Researcher: The target is an endonuclease/exonuclease/phosphatase domain-containing protein from Endopterygota insects.

Target sequence: MKILQLNLNYCEAADDLLMQNTRKLKLDLVLIAEPYRHLDTQFRELDNTHKAIIWSCGKLPFQGVVSNREDGFVAARIGIDSIRFYSCYAPPSLSIEQFSKFLDRLTEDARQYFPVAIAGDFNSWAVDWGSRFTNARGKVLLEAMATLDVVRLNIGNTHTYTKRGASSMVDLTFVSSRLTRRSHS

Starting minibinder: MKKPPKIFGATLLEFDDDGILPVALQKGVYPEIDPDNPDDILTKEQIDEIVEEALARFIAQAEEY

In silico complex, binder last:
Amino acid sequence: MKILQLNLNYCEAADDLLMQNTRKLKLDLVLIAEPYRHLDTQFRELDNTHKAIIWSCGKLPFQGVVSNREDGFVAARIGIDSIRFYSCYAPPSLSIEQFSKFLDRLTEDARQYFPVAIAGDFNSWAVDWGSRFTNARGKVLLEAMATLDVVRLNIGNTHTYTKRGASSMVDLTFVSSRLTRRSHS
Amino acid sequence: MKKPPKIFGATLLEFDDDGILPVALQKGVYPEIDPDNPDDILTKEQIDEIVEEALARFIAQAEEY
């Protein structure tokens, strides 16, 4: 199963390019932050702010009730394993209090399900995923995810450019520990 | 807290026989600007060109997975 999580920054040309290439890349699922197109169809589900999308672009149906009830995330169960996927977008303009409340809603929902996959753009910095330092959003994000049985997949090898030097703020992925690779002997 | 905005990000995830793979392909793009300098502000058109090119490069790399 192939999954693409991306932030389109409301770019129409990028949205078009994505749509033209899903079959070539053999994608089953796309998790979109800052989309250009906001269509809510049986294959695309949006959060309340229309800034996060789950799109089943392959042959995998959505299963069960889709949760699009919150600002900043939308969730759906997909595939035979019934993994609950979360597409998340937390704008950088949120106060730390608003961001903490978003994380409380997200983790309360995710705690009810197993297995889960939580992916998105949290606009957060932490040395744990390759940033030069950990900011307040990064700290509360790490604390929130520590309340779940999840493992962060990001290993801090992204390339970034700033006028003042290299810094990394990446889209993040957390999955139930059961979904991580196991050693075979 | 003041930082340049992220223009683009993408992550490819894949399940194989042994579970979900570690993230093997991820890109983040930030503008080479000072967001506090008004002379460095990018237009929407400039941002869109960066995003489209970044995604095109990411797609080309992802075809190998």
């Amino acid at each position: 199963m192939k999954i693409l999580q991306l932030n389109l920054n409301y770019c129409e040309a990028a949205d078009d390019l994505l749509m033209q290439n899903t079959r070539k890349l053999k994608l089953d699922l796309v998790l979109i932050a800052e989309p250009y197109r906001h269509l809510d169809t049986q294959f695309r589900e949006l959060d309340n702010t229309h800034k996060a999308i789950i799109w089943s672009c392959g042959k995998l149906p959505f299963q069960g009730v889709v949760s699009n009830r919150e600002d900043g995330f939308v969730a759906a169960r997909i595939g035979i394993d019934s993994i609950r996927f979360y597409s998340c977008y937390a704008p950088p303009s949120l106060s730390i209090e608003q961001f903490s409340k978003f994380l409380d809603r997200l983790t309360e929902d995710a705690r009810q399900y197993f297995p889960v996959a939580i992916a998105g753009d949290f606009n957060s910095w932490a040395v744990d995923w390759g940033s030069r330092f950990t900011n307040a959003r990064g700290k509360v994000l790490l604390e929130a995810m520590a309340t779940l049985d999840v493992v962060r997949l990001n290993i801090g090898n992204t390339h970034t450019y700033t006028k003042r030097g290299a810094s990394s703020m990446v889209d993040l992925t957390f999955v139930s520990s059961r979904l991580t690779r196991r050693s075979h002997s | 807290m003041k930082k340049p905005p992220k223009i683009f990000g993408a992550t490819l995830l894949e399940f194989d026989d042994d579970g979900i793979l570690p993230v093997a392909l991820q890109k983040g793009v930030y503008p080479e600007i000072d967001p506090d300098n008004p002379d460095d502000i990018l237009t929407k058109e400039q941002i869109d060109e960066i995003v489209e090119e970044a995604l095109a490069r990411f797609i080309a790399q992802a075809e190998e997975y």

How does it sit?

Modeller: All structures and outcomes here are computed predictions, untested by experiment. The binder's first strand pairs with the target's N-terminal strand, and its Lys6 forms salt bridges with target Asp121 and Asp171. Its helix rests Leu55, Phe58 and Ile59 on a hydrophobic patch including target Leu4, Leu6 and Leu17.

Researcher: Before I order Lys3His with Lys44Arg, do they hurt binding?

Modeller: No, they are predicted to help, and the pair gives our working design. In the N-terminal loop, His3 keeps target Trp125 and exchanges Met169 for Phe133, an aromatic neighbour that may suit its ring. In the helix, Arg44 hydrogen-bonds to the backbone of target Asn9 instead of Tyr10. Either mutation could be responsible.

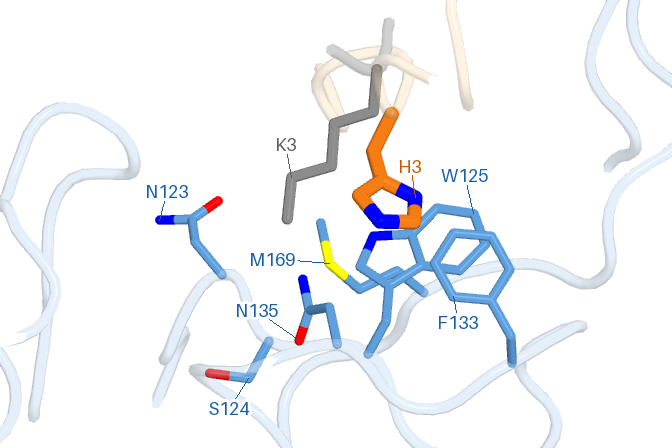
Lys3His near target Trp125, Phe133 and Met169, with the old side chain gray, the new one orange and target residues blue. Throughout, dashed lines are the polar contacts of just the one model drawn; a bond that most other predictions lack is treated as absent in the text.

Researcher: Is binding diminished with Ile7Ser, Gly19Tyr and Glu32Lys?

Modeller: Yes, greatly in the prediction, so we discard them. Ser7 lacks isoleucine's backbone hydrogen bond to target Asn9, and Lys32 loses a faint contact with target Lys163. Tyr19 reaches target Arg181 and Arg182, but the binder shifts and its strand loses the pairing with Asn7.

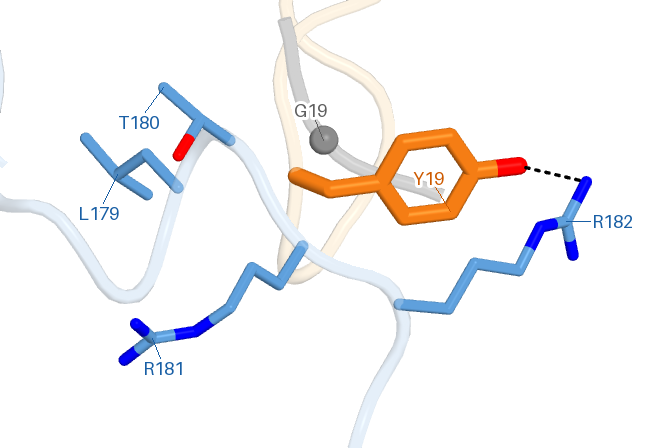
Gly19Tyr beside target Leu179, Arg181 and Arg182.

Researcher: Would Lys27Leu with Asp36Gln be a step backward?

Modeller: More like standing still, by the model, and the working design stays. Lys27, on the second strand, only grazed target Thr158, while Asp36 formed a salt bridge with target Arg164. Neither replacement holds a contact, which suggests that bridge is dispensable.

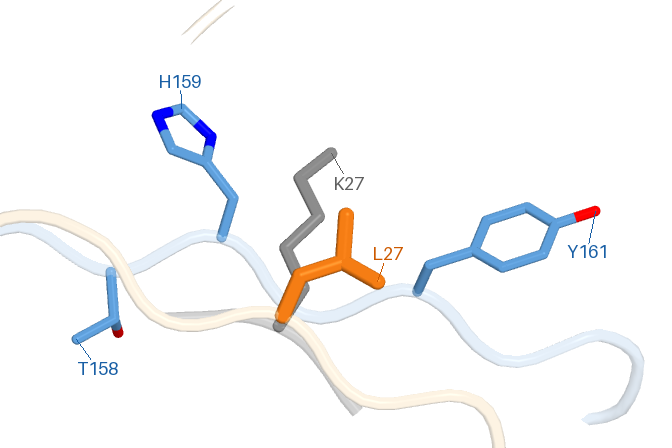
Lys27Leu near target Thr158 and Tyr161.

Researcher: Do Gly9Gln and Pro22Val hurt binding?

Modeller: No, predicted binding improves, and both carry forward. Gln9 keeps the strand pairing with target Asn7, while its side chain lies against Met169 and Asp171 and hydrogen-bonds to the Asp171 backbone. Position 22 has no steady contact either way. Glutamine is the more visible explanation, though valine also suits a strand better than proline.

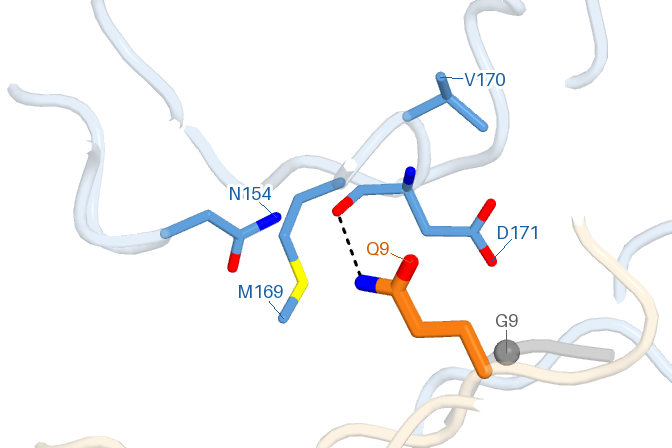
Gly9Gln beside target Met169 and Asp171.

Researcher: Is binding weaker with Pro4Leu, Val29Ser and Ile59Phe?

Modeller: Yes, it is predicted to weaken, so we leave them. Leu4 gives up proline's contact with target Arg132, and Ser29 merely brushes target Tyr161. Phe59 adds target Leu4 and Leu18 to isoleucine's partners, Leu17, Asn21 and Leu25, but touching more need not mean fitting better.

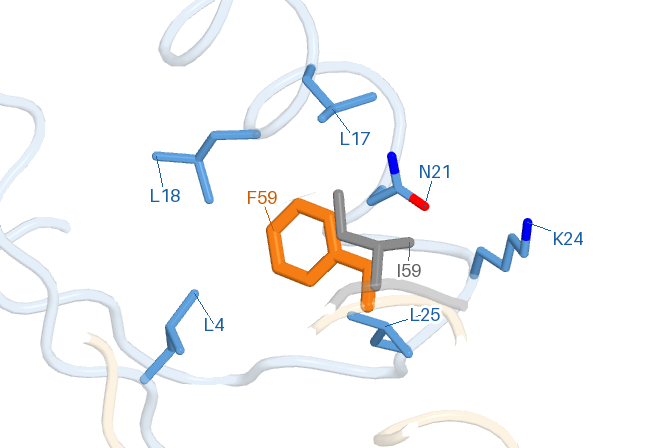
Ile59Phe among target Leu4, Leu17, Leu18, Asn21 and Leu25.

Researcher: Would Leu13Gln with Phe58His set us back?

Modeller: Yes, predicted binding falls sharply, and we drop both. Binder Leu13 paired with and leaned on target Ile3, and Phe58 covered target Leu4. Now the model finds no reliable placement for the binder. Polar groups plausibly suit these greasy sites poorly, though the two effects cannot be separated.

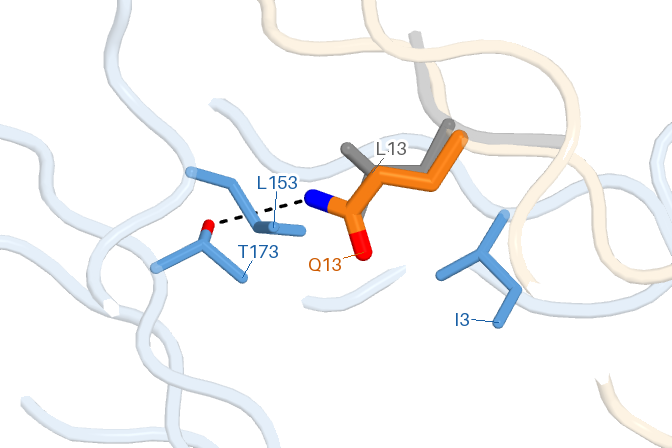
Leu13Gln with target Ile3, Leu153 and Thr173.

Researcher: Before ordering Leu13Val with Glu14Ala, should I expect any harm?

Modeller: No, the prediction is essentially neutral, and neither is adopted. Val13 keeps the backbone pairing with target Ile3 while its side chain meets Leu153, so a smaller hydrophobic residue seems tolerated. Ala14, like glutamate, only skims target Met1 and Lys2.

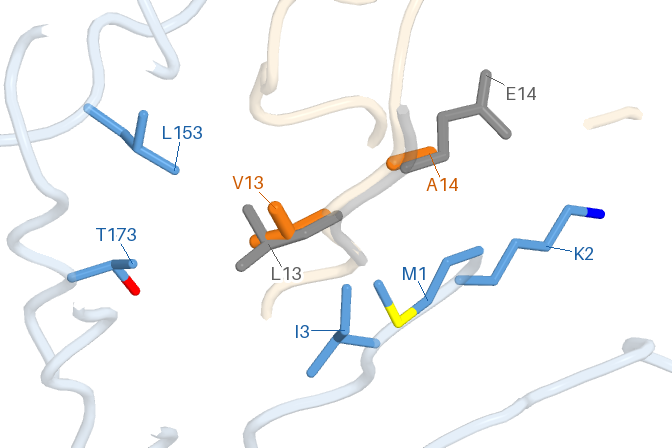
Leu13Val and Glu14Ala near target Met1, Lys2, Ile3 and Leu153.

Researcher: Do Leu55Ile and Glu63Pro diminish binding?

Modeller: Yes, the computed loss is large, so both go. Ile55 keeps target Ala14 and Leu17 but trades Leu6 for Leu18. Pro63 loses the salt bridge to target Lys24. Both residues also favor helices less than those they replace, which may compound the loss.

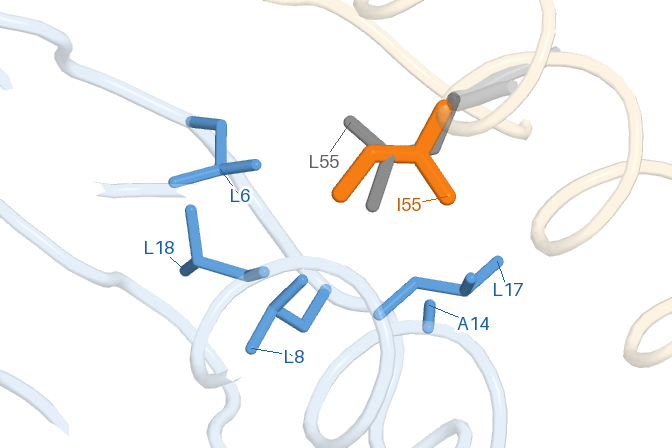
Leu55Ile among target Leu6, Ala14, Leu17 and Leu18.

Researcher: Would Gln26Ile with Ile59Met be a step backward?

Modeller: Yes, modelled binding worsens, and the working design stands. On the second strand, Ile26 gains target Leu153 but cannot make glutamine's hydrogen bond to Asn154. Met59 adds target Leu18, as phenylalanine did. Isoleucine may fit best at 59, but neither replacement appears alone.

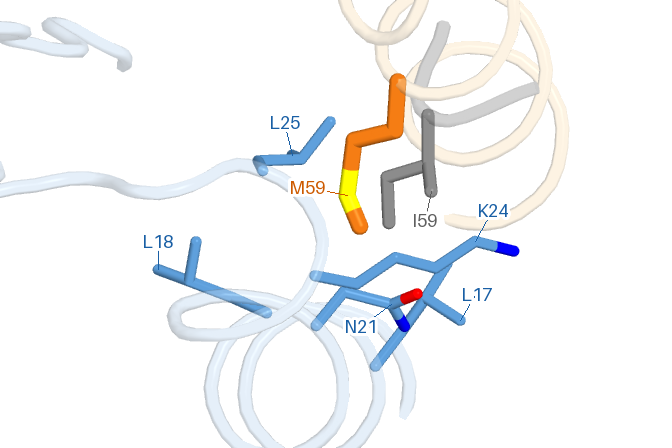
Ile59Met beside target Leu17, Leu18, Asn21 and Leu25.

Researcher: Do Gln9Ala and Leu21Met cost us anything?

Modeller: Yes, binding is expected to suffer, so we keep neither. Ala9 still pairs with target Asn7 but loses Met169 and the hydrogen bond to Asp171, consistent with glutamine's reach being useful. In the loop, Met21 meets target Arg181, giving up leucine's contacts with Leu153 and Val175 and its backbone bond to Leu179.

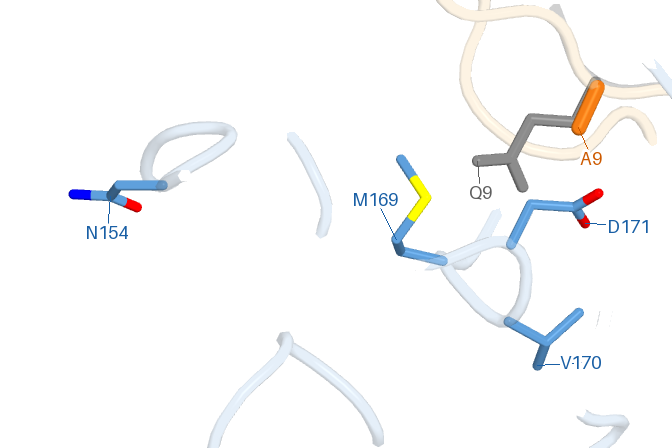
Gln9Ala beside target Met169 and Asp171.

Researcher: Is binding reduced with Glu32Phe and Arg44Asn?

Modeller: Yes, in the prediction, and both are set aside. In the working design, loop residue Glu32 forms a salt bridge with target Arg132, and Arg44 bonds to the target Asn9 backbone. Neither replacement holds a contact, presumably because phenylalanine lacks the charge and asparagine the length.

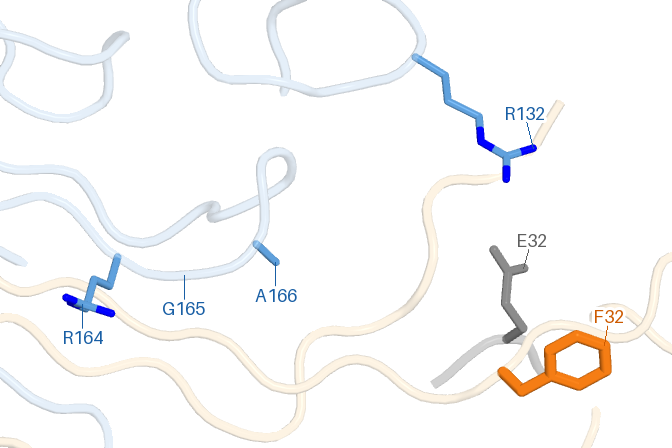
Glu32Phe near target Arg132 and Gly165.

Researcher: Would Pro5Ile, Glu14Val and Val51Arg move us backward?

Modeller: No, the model calls it a step forward, and all three join the working design. In the helix, Val51 touched only target Cys11, whereas Arg51 also lies along Asn9 and Ala14 and hydrogen-bonds to Asn9. Strand-friendly Val14 settles against target Lys2, and Ile5 grazes target Ser168, where proline had no steady partner. Arginine's reach looks useful, but this round cannot divide the credit.

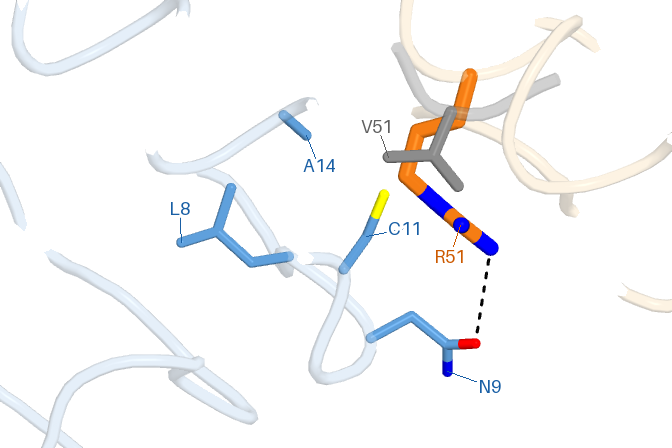
Val51Arg beside target Asn9, Cys11 and Ala14.

Researcher: Before I order Phe8Leu, Leu21Lys and Leu55Gln together, do they hurt?

Modeller: Yes, predicted binding suffers badly, so they are dropped. The binder shifts, and Leu8 loses a slight contact with target Leu6. Lys21 releases target Leu153 and Leu179. Gln55 hydrogen-bonds to target Asn21 but leaves Leu6, Ala14 and Leu17, probably a poor exchange for hydrophobic burial.

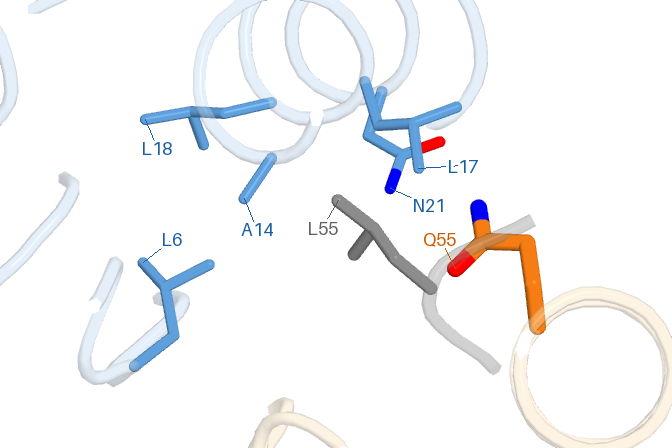
Leu55Gln near target Leu6, Ala14, Leu17 and Asn21.

Researcher: Is binding diminished with Lys2Met and Phe58Glu?

Modeller: Yes, severely in the model, and neither is kept. Met2 loses only a faint contact with target Arg132. Glu58 leaves target Leu4, and the binder moves to where that glutamate meets target Thr41, Arg44 and Trp55. A charge is probably unwelcome on the original hydrophobic patch.

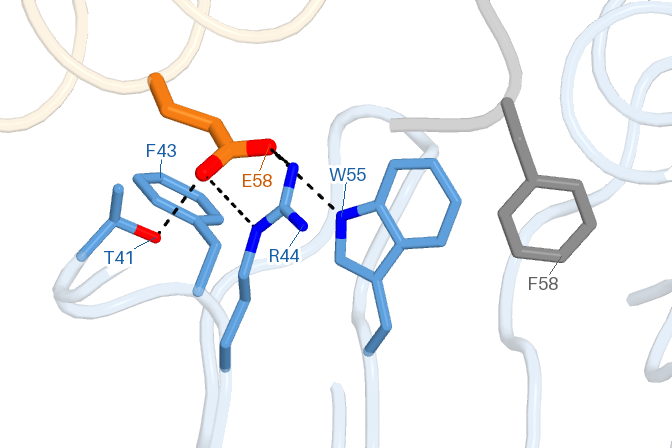
Phe58Glu near target Thr41, Phe43, Arg44 and Trp55, with the old binder laid onto the new pose.

Researcher: Would Leu13Val, Val22Glu and Glu52Val be a setback?

Modeller: No, predicted binding stays about level, so the working design is unchanged. Val13 keeps its strand pairing and touches target Ile3 and Leu153 instead of Thr173. Glu22 turns a glancing contact with target Arg182 into a salt bridge, and helix residue Val52 adds target Ala14 to Ala13. Contacts lost by binder Val14 and Phe15 may offset these gains.

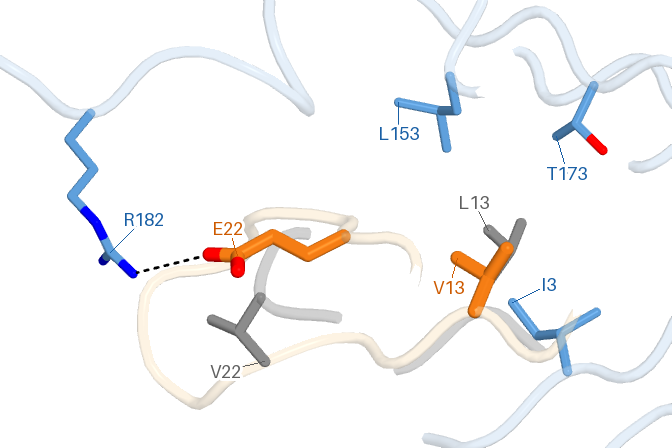
Leu13Val and Val22Glu with target Ile3, Leu153, Thr173 and Arg182.

Researcher: Which design comes out best overall?

Modeller: The one carrying Lys3His, Pro5Ile, Gly9Gln, Glu14Val, Pro22Val, Lys44Arg and Val51Arg. It is predicted to bind far better than the start, with a confidently modelled interface.

Final sequence: MKHPIKIFQATLLVFDDDGILVVALQKGVYPEIDPDNPDDILTREQIDEIREEALARFIAQAEEY

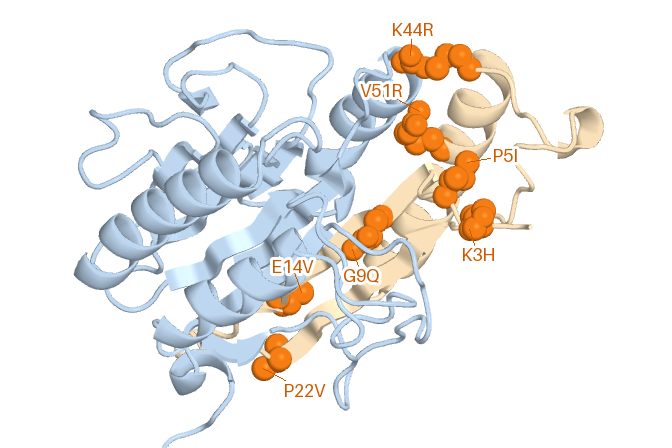
The final complex, with the target pale blue, the binder pale orange and side chains that differ from the start as orange spheres.

Researcher: What does this target want from a binder?

Modeller: The predictions favor a strand paired with the target's N-terminal strand, with leucine or valine at binder position 13 and Phe15 against target Ile3, Ile83, Phe85 and Leu179. They also favor hydrophobic Leu21 in the loop and Leu55, Phe58 and Ile59 on the helix.

Around that core, the best design uses long polar side chains: Lys6 for target Asp121 and Asp171, Gln9 for the Asp171 backbone, Arg44 and Arg51 for Asn9, and Glu63 for Lys24. Binder positions 22, 27, 36 and 52 look more tolerant.

Since the mutations come in groups, these preferences are inferences. The predictions argue against polar or charged residues at binder positions 13, 21, 55 and 58, proline in the helix, and assuming that a bulkier residue or an extra salt bridge will improve the fit.